Biochemist: The target is an antibiotic biosynthesis monooxygenase family protein from Actinoalloteichus, possibly just one domain of it.

Target sequence: MSGPIHVLLFRTHPDPDEVARAYRQVSAELRGQPGMLADELLRSVSEPDEYLLSSRWESLDALRSWQRGEQHDRVPPSLRVPSDRPLAGGYGLYQPVRAG

Starting binder: SRLLDILYKFARAFDYTVTAELPGEEDRGFPWEKAIDAVDEDGERIRLDAMKTEDGIIIVMLMYLDDPNNYTLYLLE

Co-folded model of the target and the binder:
Amino acid sequence: MSGPIHVLLFRTHPDPDEVARAYRQVSAELRGQPGMLADELLRSVSEPDEYLLSSRWESLDALRSWQRGEQHDRVPPSLRVPSDRPLAGGYGLYQPVRAG
Amino acid sequence: SRLLDILYKFARAFDYTVTAELPGEEDRGFPWEKAIDAVDEDGERIRLDAMKTEDGIIIVMLMYLDDPNNYTLYLLE
Repeated sequence: MSGPIHVLLFRTHPDPDEVARAYRQVSAELRGQPGMLADELLRSVSEPDEYLLSSRWESLDALRSWQRGEQHDRVPPSLRVPSDRPLAGGYGLYQPVRAG
Repeated sequence: SRLLDILYKFARAFDYTVTAELPGEEDRGFPWEKAIDAVDEDGERIRLDAMKTEDGIIIVMLMYLDDPNNYTLYLLE
């Protein structure tokens, strides 16, 4: 298994400005990781408190360093609350937050 | 099977100890085809599920059994 891996995390938070701030911090740390190819924060179109954190990694080995690294503990609290209804409607229409 | 091999690769990569192999079953709207139960180094109980989409994408779900909303999806091309 040597190809790219996409990682999807579903989170819920009521304050979009806090989510955006927290994500900028996480994104800065992700971009410092070897083998991290891209990251994006997406917001549900239909459920305004629902977010999708997307990242793409060149391999499972690259992802392992982040999964087990001390930098994993730097995720702000506002991005730690798992959604209890991700894709409950059977659809995944999401829009980028802070495109680019 | 290929799906099971992928699940073992995830377990090795994340240092999980596999405790059981299971047939997949539908969960969260996904028709999972293979699964393993495992424990992480802190003793947390984990389930890894795998399926292949009609477009050939392999999806792996990592879920904490004691906190099932705490899950991550991995998409492999």

Structural biologist: Every structure and binding effect we discuss is inferred by computation, and none is measured.

Biochemist: What does I6R do in the binder's first helix?

Structural biologist: It is predicted to weaken binding sharply. Binder I6 rests against target M1, whereas the arginine mutant cannot be placed reliably on the target. A long, charged side chain may be a poor neighbor for methionine.

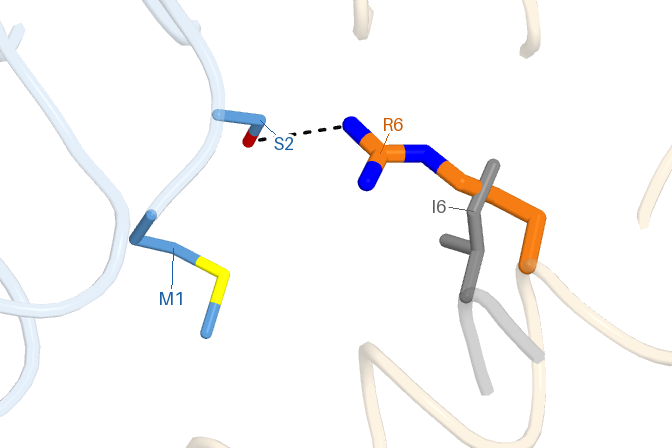
Binder mutation I6R near target M1 and S2, with the old side chain gray, the new one orange and target residues blue. Throughout, dashed lines are the polar contacts of just the one model drawn; the discussion ignores those that don't recur across predictions.

Biochemist: And T72F, in the binder's fifth strand?

Structural biologist: Predicted binding is reduced. Phenylalanine meets target L9 just as threonine does, but binder N69, N70 and L73 lose their side-chain contacts with target D84, P82 and L8, respectively. The bulky ring may unsettle its neighbors.

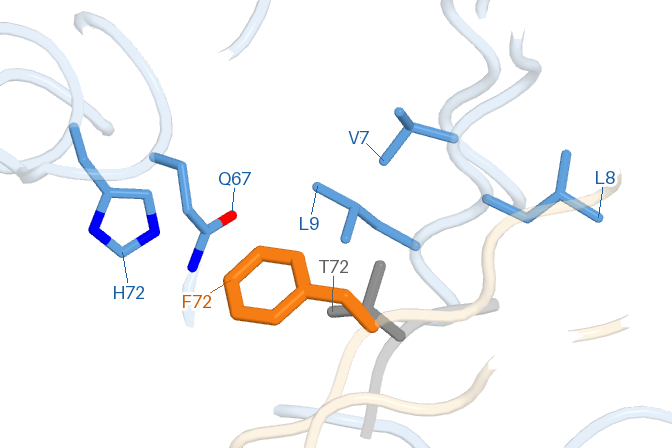
T72F with target V7, L8, L9, Q67 and H72.

Biochemist: How about I6N?

Structural biologist: This mutation is predicted to weaken binding. Asparagine only grazes target M1, probably because its polar amide offers less nonpolar surface than isoleucine. A new salt bridge between binder D15 and target R64 does not compensate.

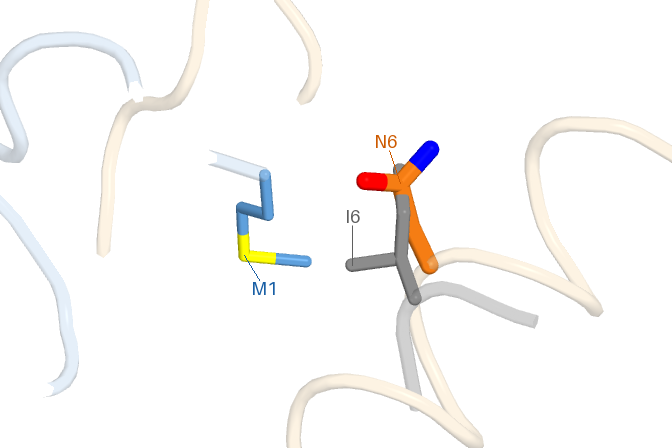
I6N beside target M1.

Biochemist: What about F14R, at the end of the binder's first helix?

Structural biologist: Predicted binding is greatly reduced. Binder F14 lies against target L60, R64 and Q67, and its backbone hydrogen-bonds to R68. With arginine, no dependable complex emerges. Placing a positive charge beside two target arginines is the likely problem.

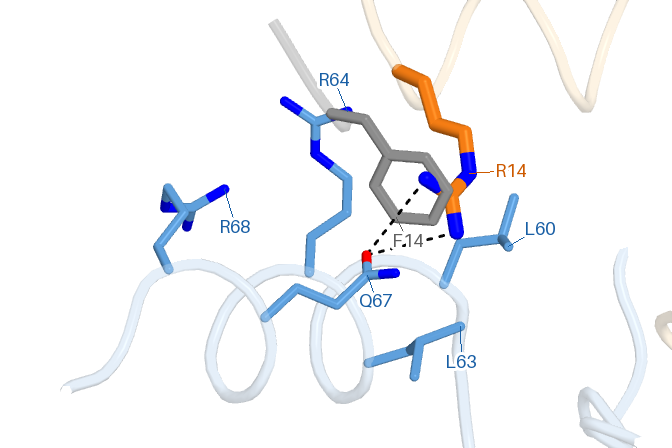
F14R with target L60, L63, R64, Q67 and R68.

Biochemist: Suppose we lengthen a binder loop residue with N70Q.

Structural biologist: That is predicted to weaken binding. The residue leaves target P82 and hydrogen-bonds to target R11, and the binder shifts. It gains contacts with target R85, P86 and Y91, but binder I6, K9 and F10 all lose target M1. The longer reach seems to favor a less suitable position overall.

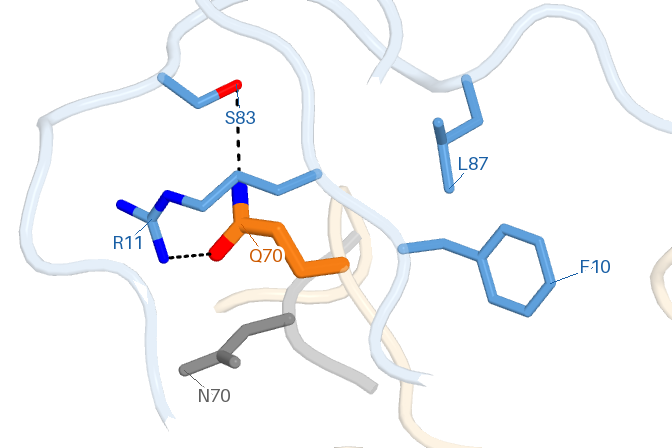
N70Q near target F10, R11, S83 and L87, with the old binder laid onto the new pose.

Biochemist: How does F14M compare with the baseline?

Structural biologist: Predicted binding is essentially unchanged. Methionine keeps target L60 and R64 but misses Q67, and the backbone hydrogen bond moves from target R68 to R64. Binder E41 gains a salt bridge to R64, while binder K9 loses target M1. An uncharged, flexible chain can apparently stand in for the ring, but the starting design remains the baseline.

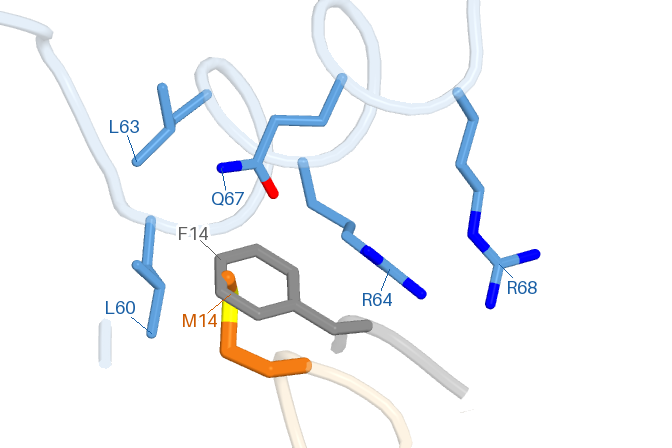
F14M with target L60, L63, R64, Q67 and R68.

Biochemist: What if F10I in the binder's helix is combined with Y74F and L75Y in its fifth strand?

Structural biologist: Together they are predicted to weaken binding severely. In the baseline, binder F10 touches target M1 and L60, Y74 covers target I5, V7 and L63, and L75 touches target L8 while pairing its backbone with H6. The mutant has no trustworthy placement, and we cannot assign that to any one mutation.

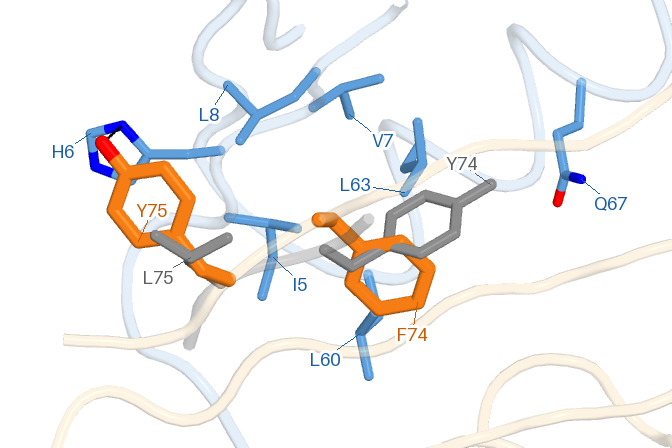
Y74F and L75Y with target I5, H6, V7, L8, L60, L63 and Q67.

Biochemist: And L75I alone?

Structural biologist: It is predicted to strengthen binding, and becomes the baseline. Isoleucine keeps the backbone hydrogen bond to target H6, though it loses L8, and binder I6 loosens from target M1. Binder E77 now pairs its backbone with target P4 and forms a salt bridge to target R56. Beta-branched residues favor strands, so isoleucine may help the pairing extend to the binder's end.

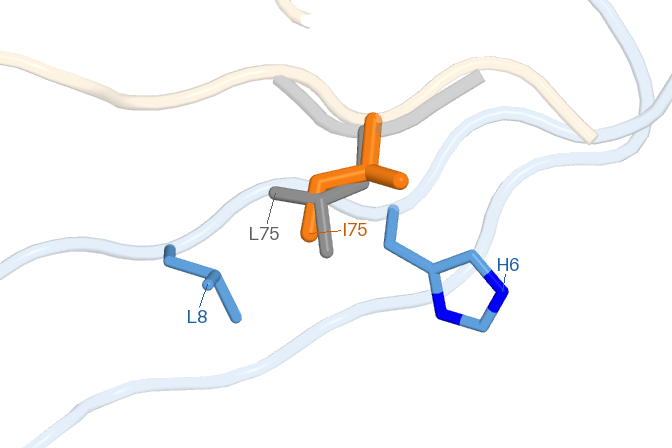
L75I beside target H6 and L8.

Biochemist: Back in the binder's first helix, what does A13G do?

Structural biologist: Predicted binding is reduced. Alanine sits against target L60, with a backbone hydrogen bond to R64, while glycine merely brushes target R64 and R68. Binder Y71 picks up target L87, but removing the methyl group probably costs both a snug fit and some helix stability.

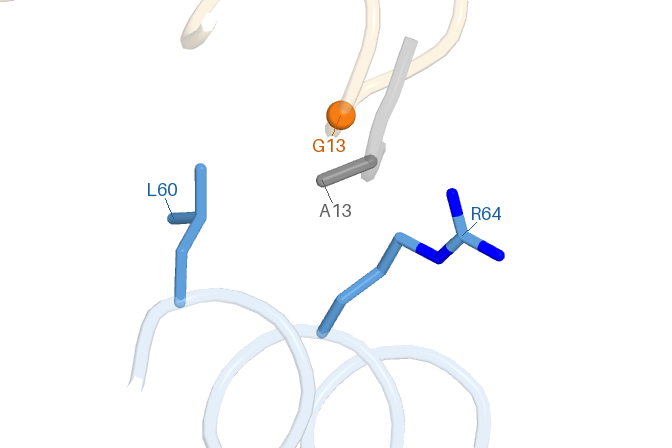
A13G with target L60 and R64.

Biochemist: Take I6T, M61R and Y74F together in the binder.

Structural biologist: Predicted binding is improved, and all three carry forward. Threonine skims target M1, as isoleucine does in the baseline. Position 61, in the fourth strand, has no consistent target contact either way. F74 keeps the tyrosine's contacts with target I5, V7 and L63, a nonpolar patch that may have no use for a hydroxyl. Binder N69 gives up target S83 but gains P86 and a hydrogen bond to the backbone of D84. No single mutation can take the credit.

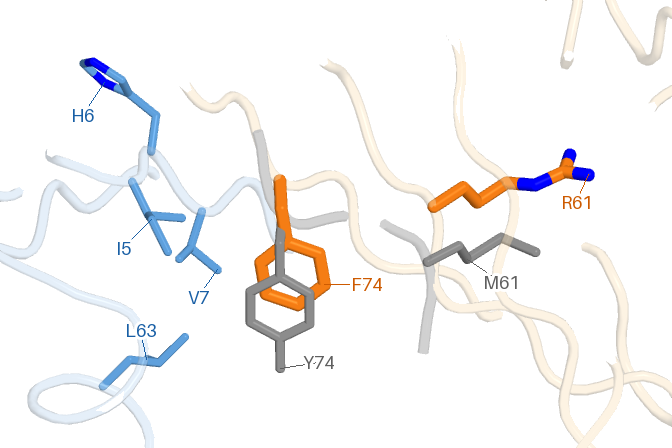
Y74F and M61R, with target I5, H6, V7 and L63.

Biochemist: What about D49Y, in the binder's third strand?

Structural biologist: It is predicted to weaken binding. Neither side chain makes lasting contact with the target, although binder K9 loses target M1. The contacts do not really explain this result.

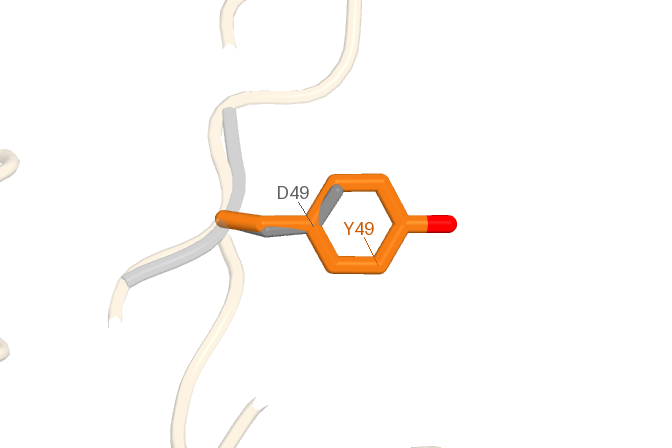
D49Y, with no target residue close enough to be drawn.

Biochemist: And D15Q, in the loop after the binder's first helix?

Structural biologist: Predicted binding is reduced. The aspartate forms a salt bridge with target R64, whereas neutral glutamine makes only glancing contact with R68. That suggests the negative charge is useful beside these arginines.

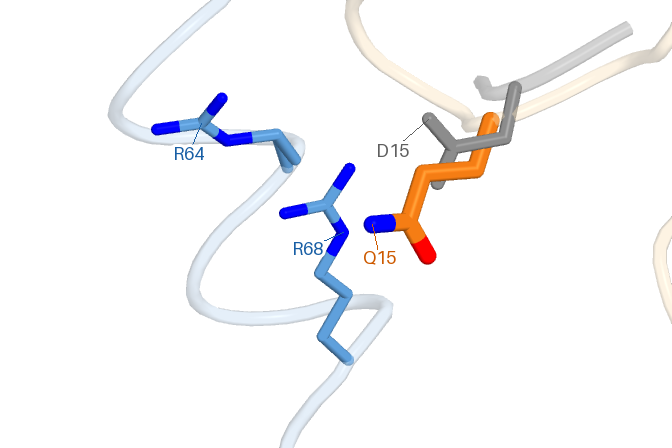
D15Q with target R64 and R68.

Biochemist: What happens with F14Y?

Structural biologist: This mutant is predicted to strengthen binding and is the new baseline. The ring trades target L60 for R64, stays against Q67 and now hydrogen-bonds to it. Binder A13 gains a backbone hydrogen bond to target R68, although binder D15 loses its bridge to R64 and binder F74 loses target I5. Tyrosine plausibly suits this partly polar surface by adding a hydrogen-bonding group without a positive charge.

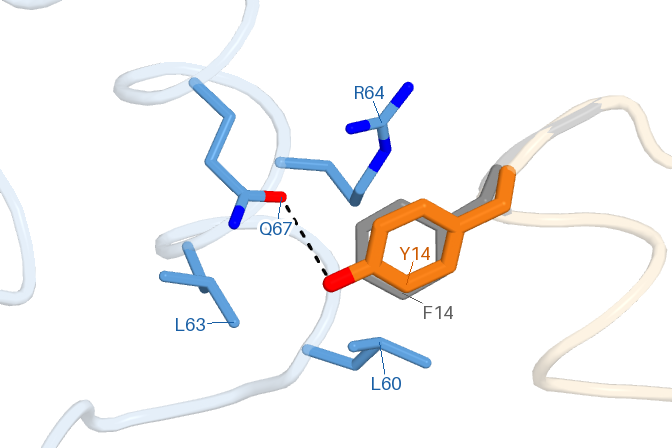
F14Y with target L60, L63, R64 and Q67.

Biochemist: How does the binder fare with A13Q, T72M and F74W?

Structural biologist: Predicted binding is drastically reduced. Baseline A13 nestles against target L60, T72 against L9, and F74 against V7 and L63, but the mutant's position on the target is uncertain. All three replacements are larger, so crowding is plausible, though their effects cannot be separated.

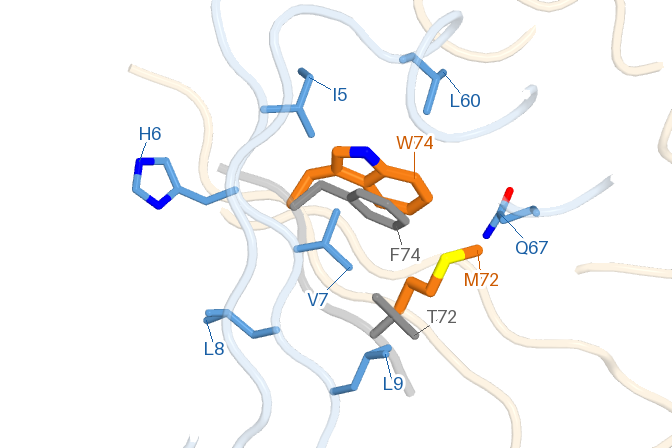
F74W and T72M with target I5, H6, V7, L8, L9, L60 and Q67.

Biochemist: What does F74T do by itself?

Structural biologist: It is predicted to weaken binding greatly. Threonine loses target V7 and L63, touching I5 instead, and the binder shifts. Although threonine favors strands, it seems too short and polar to replace a ring that spans a target strand and helix.

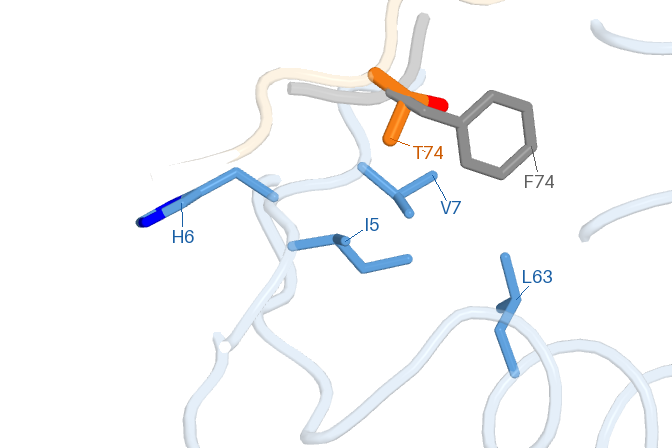
F74T with target I5, H6, V7 and L63.

Biochemist: And the binder combination N70L, F74L and L76E?

Structural biologist: Predicted binding is much reduced. Position 70 still meets target P82, L74 keeps V7 but loses L63, and E76 brings a charge against target M1 and I5. Binder I75 gains target L8, but two baseline salt bridges disappear: binder D15 to target R68, and binder E77 to target R56. Any of the three mutations could contribute.

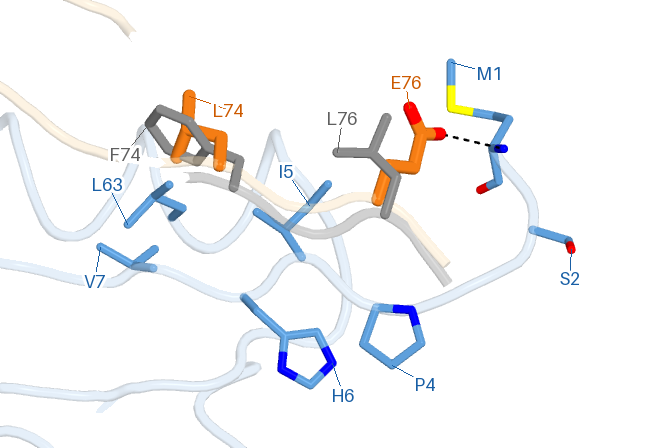
F74L and L76E with target M1, S2, P4, I5, H6, V7 and L63.

Biochemist: How about F74M?

Structural biologist: Methionine here is predicted to weaken binding. It touches target I5 and V7 but misses L63, and binder L76 loses target I5. The setback is smaller than with threonine, suggesting that nonpolar bulk helps but a phenyl ring fits better.

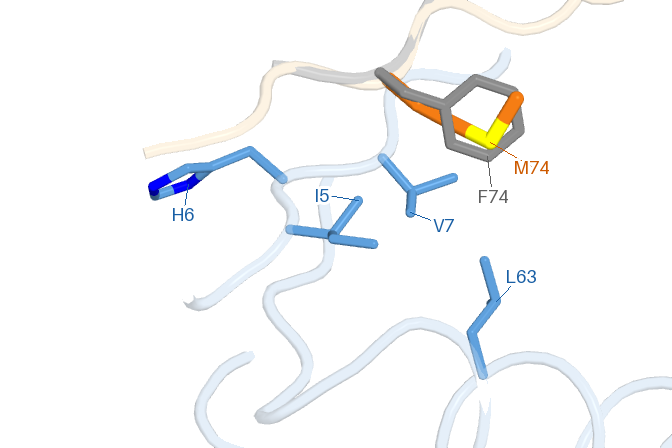
F74M with target I5, H6, V7 and L63.

Biochemist: What does L73F do in the same binder strand?

Structural biologist: Predicted binding is reduced. Both residues pair their backbone with target L8 and lie against target L8 and F10. The ring gains no new partner, and the contacts leave the decline unexplained.

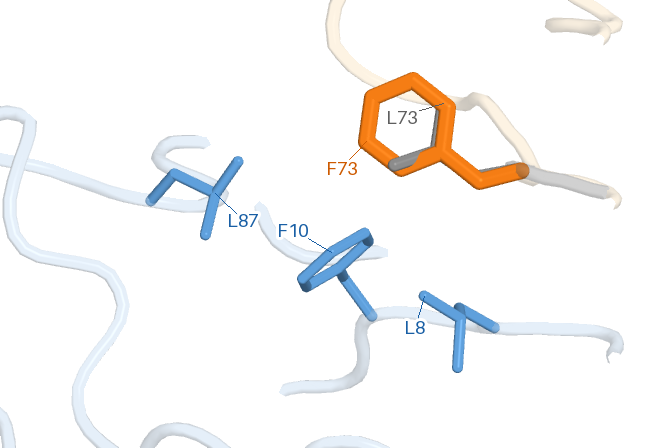
L73F with target L8, F10 and L87.

Biochemist: Which design is best overall?

Structural biologist: The one carrying I6T, F14Y, M61R, Y74F and L75I. Its predicted binding is greatly improved over the start, and its interface is modelled with confidence.

Final binder: SRLLDTLYKFARAYDYTVTAELPGEEDRGFPWEKAIDAVDEDGERIRLDAMKTEDGIIIVRLMYLDDPNNYTLFILE

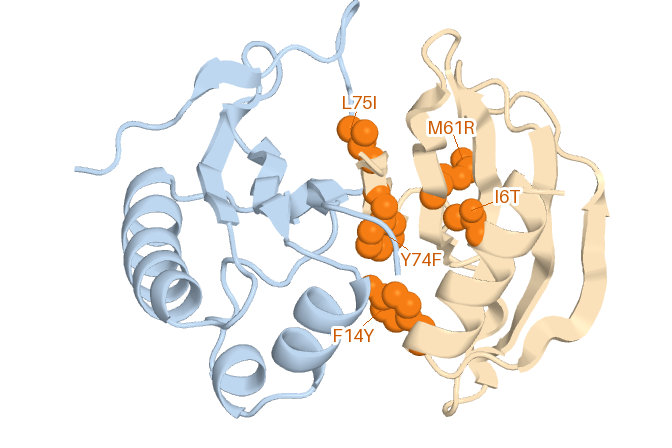
The whole final complex, with the target pale blue, the binder pale orange and side chains that differ from the start as orange spheres.

Biochemist: So what does this target want from a binder?

Structural biologist: The predictions favor a strand that pairs with the target's own, with binder L73, I75 and E77 making backbone hydrogen bonds to target L8, H6 and P4. Along it, they prefer threonine to phenylalanine at 72, leucine to phenylalanine at 73, and beta-branched isoleucine at 75. Position 74 does best with a phenyl ring reaching target V7 and L63, and acidic E77 complements target R56. Binder Y71 adds contact with target F10 and P86, and binder L76 with target I5.

Against the target's helix, the predictions favor small, nonpolar A13 beside target L60, which binder F10 also touches. They favor tyrosine at 14 to hydrogen-bond with target Q67, and a negative charge at 15 near target R64 and R68. Binder asparagines 69 and 70 meet the target loop from P82 to P86.

The changes to avoid, on these predictions, are arginine at binder position 6 or 14, asparagine at 6, glycine at 13, tyrosine at 49, glutamine at 15 or 70, and replacements at 74 that lose touch with target L63.